# Interface mutations in a minibinder against Paracoccus Cu-Zn superoxide dismutase

A phenylalanine on a β-strand, surrounded by nonpolar binder side chains, marked the modelled binding site on the Cu-Zn superoxide dismutase of Paracoccus. All complexes described here were predicted, and effects on binding were computed from their interfaces rather than measured.

Target sequence: MPFRTAAALGLLLALPAAAQDAAAPAEGEAPMIAEIKTAEGESLGTATAVATPSGMMLVTLELQGVPAGIHGAHIHEAGECSPPDFESAGGHLAGDKDHGVMAANGPHPGDLPNIHVPDSGALTVEYFVAGLTPDLIADDDGSAIIIHEHPDDYVGQPSGHAGGRIGCGTFAQAN

Starting 72-residue minibinder: LTAEEIARRVIRVVRRQMGMDHESAEWYDSSPNLRELYLIAADGRILYFYVRREGDVHRVLAADGMYFAEIR

In silico complex, binder last:
Amino acid sequence: MPFRTAAALGLLLALPAAAQDAAAPAEGEAPMIAEIKTAEGESLGTATAVATPSGMMLVTLELQGVPAGIHGAHIHEAGECSPPDFESAGGHLAGDKDHGVMAANGPHPGDLPNIHVPDSGALTVEYFVAGLTPDLIADDDGSAIIIHEHPDDYVGQPSGHAGGRIGCGTFAQAN
Amino acid sequence: LTAEEIARRVIRVVRRQMGMDHESAEWYDSSPNLRELYLIAADGRILYFYVRREGDVHRVLAADGMYFAEIR
């Protein structure tokens, strides 16, 4: 019947990505993605932040080539990853808060938990983040994810004694 | 409550509230009052929570320290 010609409509969908212009890129619905790199430009993987129906963000780290051990991971207030020290990313995405989940006025919205990287250097971990919003990630200054050399102690100010910045990635939305 | 019992309750809350299924859990006690809880899905993906001990209560927190659930 005529609904079998819906397969022809499927072919029309293949056509128009160029004609409808922004449709194939549908970039407004894409998650925020950061490609994380060392100061030498070696890829450490990605961080992805996507809104969920609950109102929390789902942050996913898909990592490779990170040294084994425990590393602090934080979202920083500026979307700039200038090697070698990534100081251009500024401080943590903080709001009116102090550092760390064990601090009375903590944590920062950008304070992610430590990552526990196995000997393989590869890890995939997901986080719900309730206080982080698309507007905070994509504000005028942007934002960056930083992997630190040392563990976050979850309470020390201003950064949990996590040490130097060994990986950095700026968050970008496709549009 | 044991770590296993807390983990099982968190798995149930996550299934009920988020529609996500996890088959096991692991954890790391970063301090006497702070546990890092990893829920492990069948495909190996890991969902993270803090569990912060506050007296007789275990507060389950999202990664940014926001309240998710409470276990007594």
């Amino acid at each position: 019947m005529p609904f079998r010609t819906a397969a022809a409509l499927g072919l029309l969908l293949a056509l128009p990505a160029a004609a409808q212009d922004a449709a194939a890129p549908a970039e407004g619905e894409a998650p925020m993605i950061a490609e994380i790199k060392t100061a030498e430009g070696e890829s450490l993987g990605t961080a992805t932040a996507v809104a969920t129906p609950s109102g929390m963000m789902l942050v996913t780290l898909e990592l490779q080539g990170v040294p084994a051990g425990i590393h602090g991971a934080h979202i920083h207030e500026a979307g700039e990853c200038s090697p070698p020290d990534f100081e251009s990313a500024g401080g943590h995405l903080a709001g009116d808060k102090d550092h760390g989940v064990m601090a009375a006025n903590g944590p920062h919205p950008g304070d992610l938990p430590n990552i526990h990287v196995p000997d393989s250097g590869a890890l995939t971990v997901e986080y719900f983040v309730a206080g982080l919003t698309p507007d905070l990630i994509a504000d005028d200054d942007g934002s960056a994810i930083i992997i630190h050399e040392h563990p976050d102690d979850y309470v020390g100010q201003p950064s949990g004694h996590a040490g130097g910045r060994i990986g950095c990635g700026t968050f970008a939305q496709a549009n | 409550l044991t770590a296993e019992e807390i983990a099982r309750r968190v798995i149930r809350v996550v299934r009920r509230q988020m529609g996500m299924d996890h088959e096991s859990a692991e954890w790391y006690d970063s301090s006497p009052n702070l546990r890092e809880l990893y829920l492990i899905a069948a495909d190996g993906r890991i969902l993270y929570f803090y569990v912060r001990r506050e007296g007789d209560v275990h507060r389950v927190l999202a990664a940014d320290g926001m309240y998710f659930a409470e276990i007594r």

The binder's third strand paired with the target strand carrying Glu126 and that phenylalanine, Phe128. Its first two strands reached target loops bearing Val101, Met102, His116 and Tyr154. Each step made one mutation in the parent sequence, meaning the best design up to that point.

## 1. A63L

A63L was disfavored by the calculation. Ala63, in a binder loop, had rested against the target's Pro113 and Tyr127 while forming a backbone hydrogen bond with Phe128. The leucine variant could not be placed reliably, so its contacts were unknown. Such a close backbone approach probably left little room for a larger side chain.

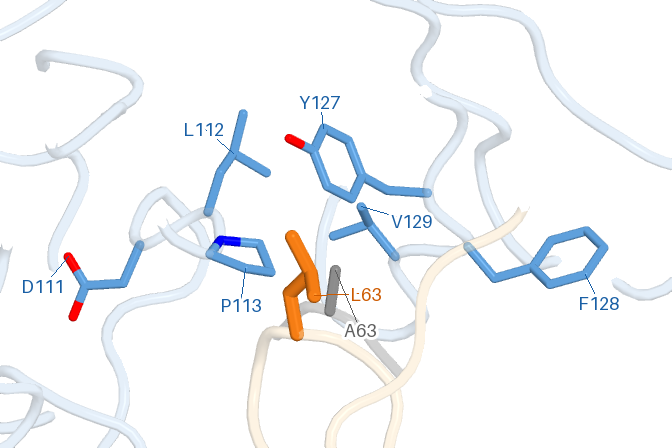
A63L laid onto the parent's pose, with the old side chain in gray, the new one in orange, and target residues including Pro113, Tyr127 and Phe128 in blue. Dashes in these pictures mark polar contacts in a single prediction; only those that persist from model to model count as bonds in the text.

## 2. A63F

A63F, at the same loop position, also ranked lower than the starting design. Alanine's contacts again gave way to an uncertain binding orientation. Leucine and phenylalanine are both nonpolar but much bulkier than alanine, which suggested a limit on size. The parent sequence was unchanged.

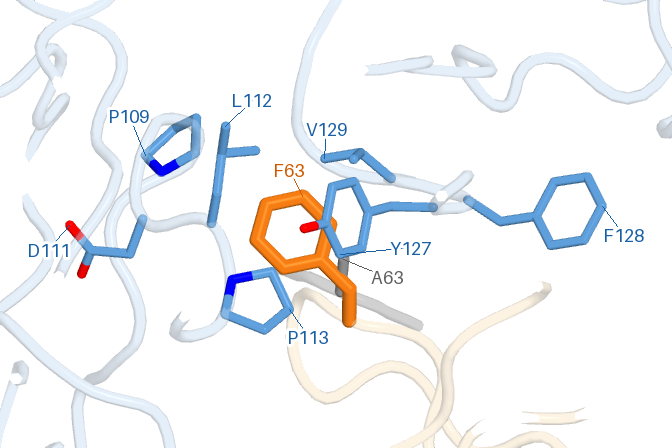
A63F with target residues Pro113, Tyr127, Phe128 and their neighbors.

## 3. Y38H

Y38H, in the binder's second strand, produced a large predicted gain. Tyr38 had both touched and hydrogen-bonded to the target's His116, whereas histidine kept the contact without the bond. The smaller ring may have fitted more comfortably there, although the contacts did not explain the size of the effect. His38 was carried forward.

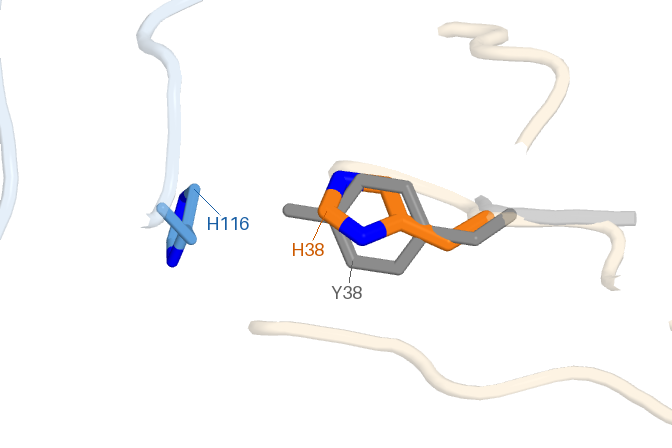
Y38H beside the target's His116.

## 4. S30I

S30I, in the first strand, was predicted to boost binding greatly. Serine had reached only the target's Tyr154, while isoleucine also met Met102. The binder shifted, bringing its Asp64 against the target's Pro109. A branched hydrocarbon plausibly covered the methionine and tyrosine surface better than a small hydroxyl group could. Ile30 joined His38 in the parent sequence.

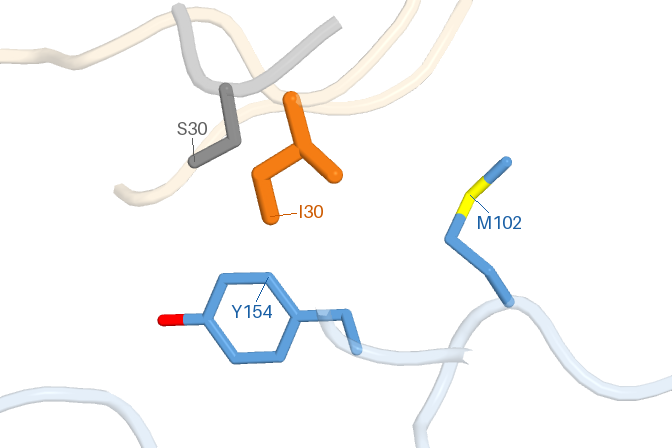
S30I with the target's Met102 and Tyr154.

## 5. S31Y

S31Y, at the next strand position, left the ranking about the same. Tyrosine kept serine's contact with the target's Met102 and added a hydrogen bond to the backbone of Asp153. Elsewhere, binder Met18 gained contact with target Ser54, while binder Ile30 lost Met102. These changes may have offset one another, and Ser31 was retained.

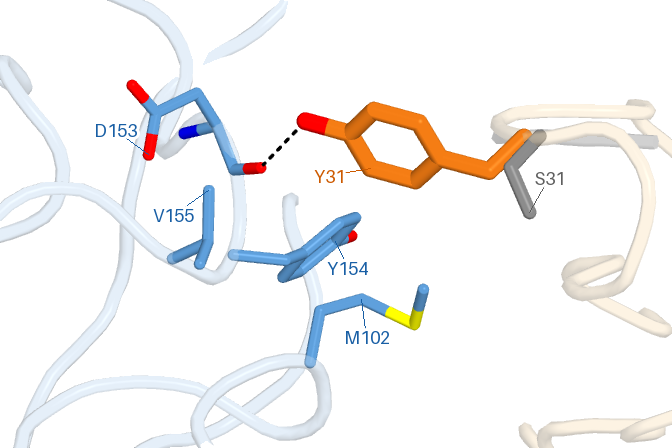
S31Y near target residues Met102, Asp153 and Tyr154, with the old binder laid onto the new pose.

## 6. I30F

The I30F variant was expected to be a weaker binder than the parent sequence. Phenylalanine stayed against the target's Tyr154 but exchanged Met102 for Asp153, a charged and presumably poorer partner for a nonpolar ring. Isoleucine's compact shape seemed to suit this patch better, and it stayed.

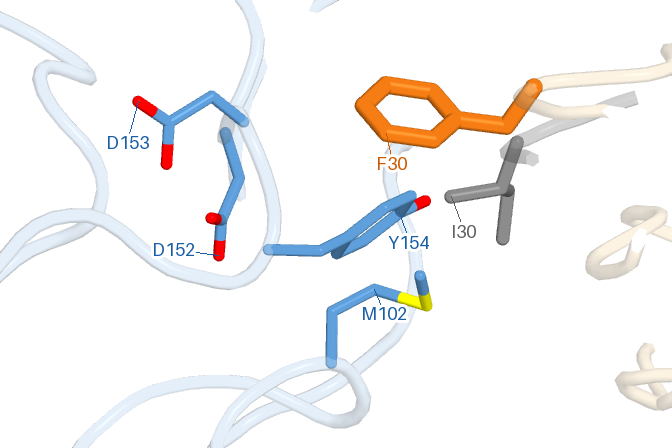
I30F among target residues Met102, Asp152, Asp153 and Tyr154.

## 7. M18I

M18I, in the binder's helix, made no appreciable predicted difference. Like methionine, isoleucine lay against the target's Phe128, and it also touched Ala23 in a shifted pose. Either nonpolar side chain appeared able to cover this side of the aromatic ring. The mutation was not adopted.

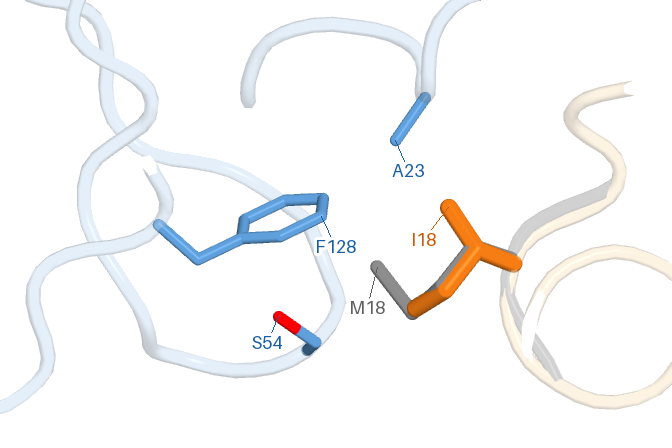
M18I with target residues Ala23, Ser54 and Phe128, the old binder overlaid on the new pose.

## 8. R45L

R45L, in the third strand, gave a predicted loss. Arg45 had contacted the target's Thr124 and Glu126, forming a salt bridge with the latter. Leucine touched both residues and Val125 as well, but could not pair with the charge. A bulky nonpolar group beside the carboxylate may have been unfavorable, and Arg45 was kept.

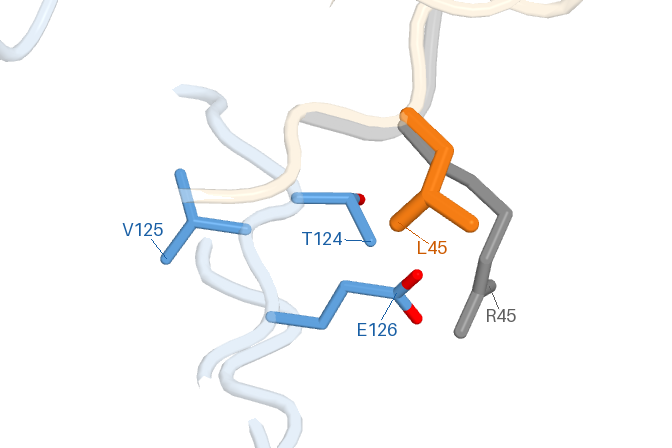
R45L beside target residues Thr124, Val125 and Glu126, with the old binder laid onto the new pose.

## 9. Y48H

Y48H, farther along the third strand, ranked about level with the parent sequence. Histidine preserved the contacts with target Pro113 and Tyr127 and the backbone pairing with Glu126. It lost tyrosine's contact with Val125 and its hydrogen bond to the Asn114 backbone, suggesting that neither was essential. As the pose moved, binder Ile46 reached Val125 and binder Asp64 left Pro109. The mutation was set aside.

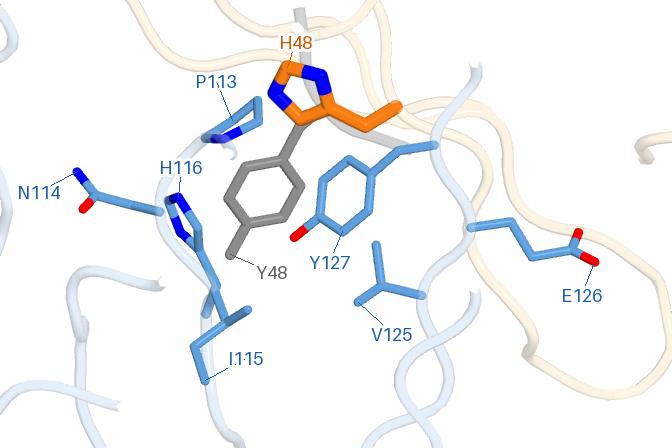
Y48H with target residues including Pro113, Asn114, Val125 and Tyr127.

## 10. R45M

R45M was predicted to diminish binding. Methionine lay along the target's Thr124 and Glu126 as arginine had, but without the salt bridge. As with leucine, the cost may have come from shielding an acidic group from water while offering no opposite charge. The parent sequence kept arginine.

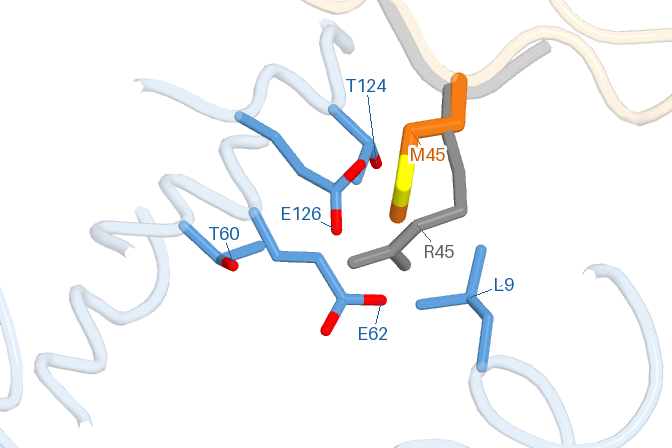
R45M near target residues Thr60, Glu62, Thr124 and Glu126.

## 11. Y48V

The calculation favored Y48V. Valine held on to target Pro113 and Tyr127 and the backbone pairing with Glu126, giving up Val125 and the hydrogen bond to Asn114. Binder Ile46 took over the Val125 contact, while binder Arg45 stopped lying against Glu126 but kept its salt bridge.

Histidine had made the same direct contacts without a gain, so contacts alone did not explain the result. Valine's strong preference for β-strands may have helped. Val48 entered the parent sequence.

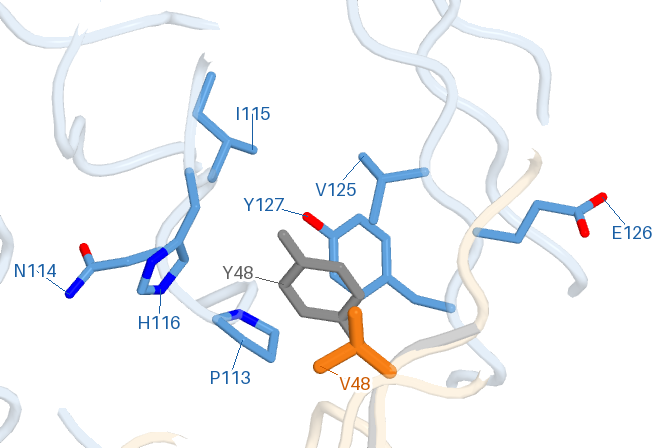
Y48V with target residues including Pro113, Val125, Glu126 and Tyr127.

## 12. R45G

R45G was roughly neutral in the calculation. Glycine lost the salt bridge to the target's Glu126 and only grazed Thr124. The charge pair therefore seemed dispensable, at least with Val48 present. The earlier losses here may have reflected nonpolar bulk beside the acid, though they arose in a different parent sequence. Arg45 remained.

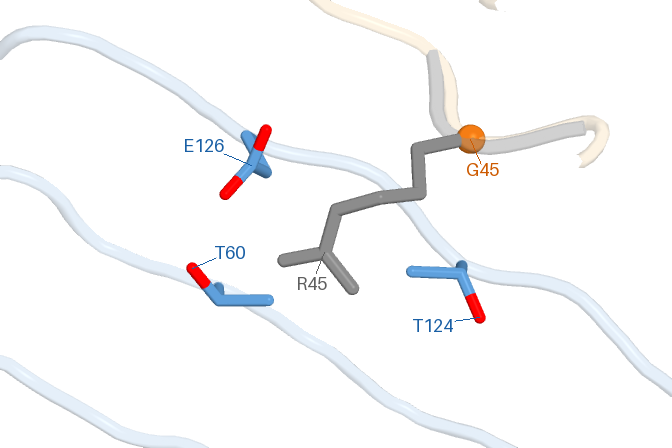
R45G with the target's Thr60, Thr124 and Glu126.

## 13. L34W

With L34W, in the second strand, predicted binding hardly changed. Tryptophan touched the same target residues as leucine, Val101 and Met102, while binder Arg52 lost its hydrogen bond to the Val101 backbone. The large ring apparently fitted but found no new partner, and Leu34 was retained.

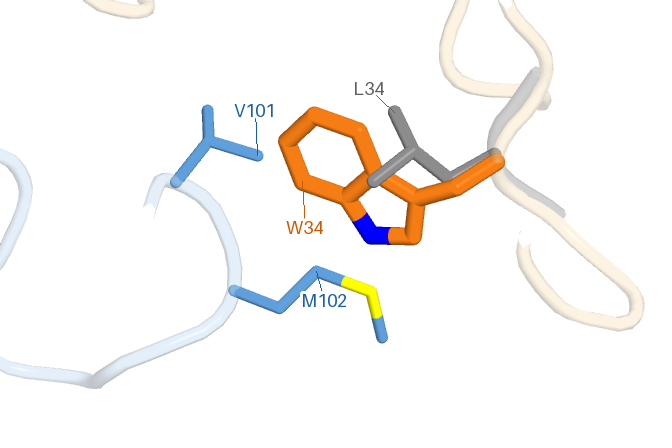
L34W against the target's Val101 and Met102.

## 14. I46Q

I46Q, in the third strand, was neither favored nor disfavored. Glutamine maintained the backbone hydrogen bonds to target Thr124 and Glu126 but lost isoleucine's contact with Val125. Binder Phe68 meanwhile reached target Phe128. Position 46 seemed to contribute mainly through its backbone, and the parent sequence stood.

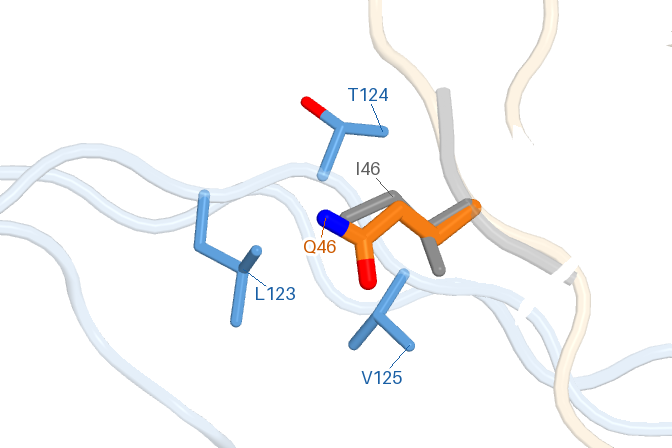
I46Q beside target residues Leu123, Thr124 and Val125.

## 15. D64P

D64P, in the binder loop containing Ala63, caused a large predicted loss. Aspartate had touched target Pro109, Val129 and Ala130 and hydrogen-bonded to the backbone of Ala130 and Gly131. Proline, in a shifted pose, touched only Pro107. Neighboring Ala63 also lost Pro113, Tyr127 and its backbone bond to Phe128.

Proline's ring cannot accept hydrogen bonds and restricts the backbone, so it probably both removed an anchor and reshaped the loop. Asp64 was kept.

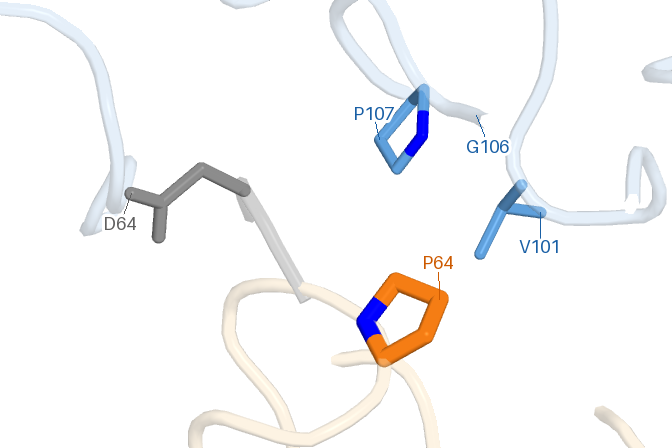
D64P with target residues Val101, Gly106 and Pro107, the old binder superimposed on the new pose.

## 16. I46A

The I46A variant was expected to bind about as well as the parent sequence. Alanine, like glutamine, lost target Val125 while preserving the backbone bonds to Thr124 and Glu126, and binder Phe68 again met target Phe128. This supported the inference that strand pairing mattered more here than the side chain. Ile46 stayed.

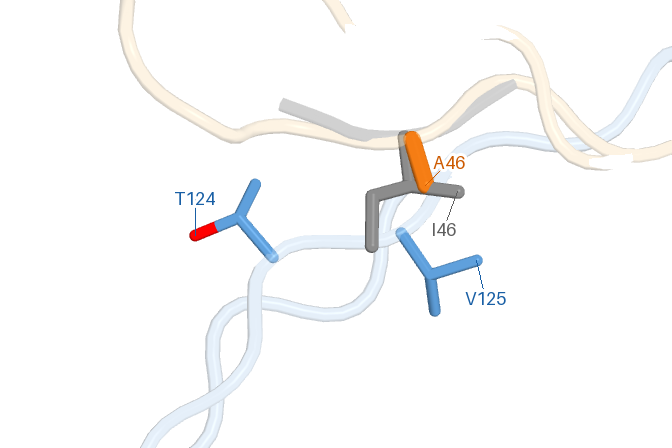
I46A near target Thr124 and Val125, with the old binder laid onto the new pose.

## 17. L47M

L47M, in the third strand, brought no clear change in rank. Leucine had touched target Glu126 and Phe128, whereas methionine touched only Phe128. Around that ring, binder Phe68 gained a contact and binder Met20 lost one, perhaps leaving its nonpolar cover much as before. The mutation was not carried forward.

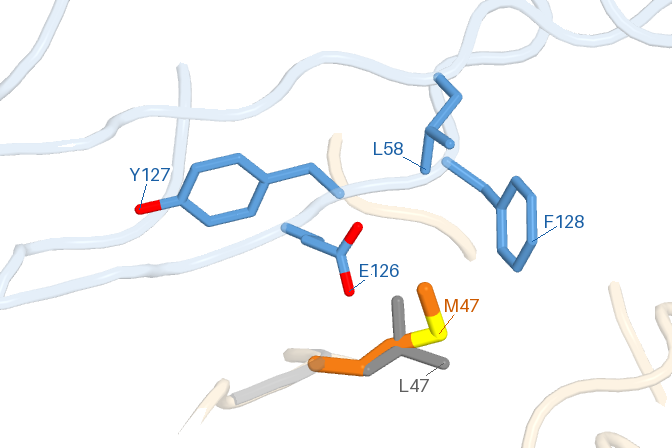
L47M among target residues Leu58, Glu126, Tyr127 and Phe128.

## The final design and the target's preferences

The best design combined S30I, Y38H and Y48V. It ranked far higher than the starting design, and its interface was predicted with confidence.

Final sequence: LTAEEIARRVIRVVRRQMGMDHESAEWYDISPNLRELHLIAADGRILVFYVRREGDVHRVLAADGMYFAEIR

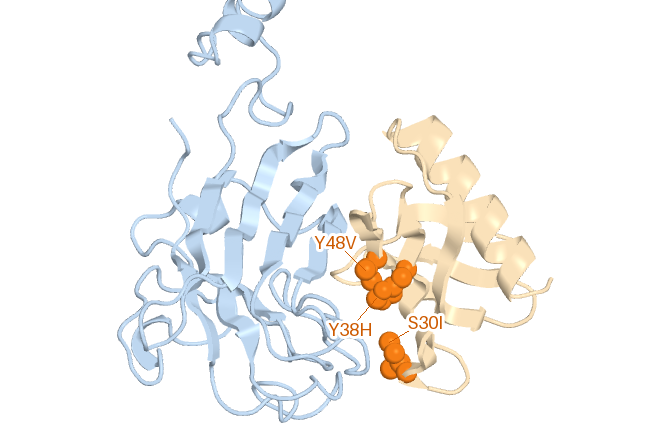
The whole final complex, with the target in pale blue, the binder in pale orange and the side chains that differ from the start as orange spheres.

The predictions favored a binder held along the target's Thr124 to Gly131 segment by backbone pairing from positions 46, 48 and 63 and by hydrogen bonds from Asp64. Within that framework, they preferred a small alanine at 63 and a compact valine at 48. Facing the target loops, they favored isoleucine at 30, spanning Met102 and Tyr154, and histidine over tyrosine at 38, beside His116.

Binder Met18, Met20, Leu47, Phe49 and Ala62 formed a nonpolar surround for the target's Phe128, with conservative replacements tolerated at 18 and 47. Larger rings at 31 and 34 brought no predicted benefit, and position 46 accepted both a small and a polar side chain. The changes to avoid, according to the calculation, were bulk at 63, phenylalanine at 30, leucine or methionine at 45 beside the target's Glu126, and above all proline at 64.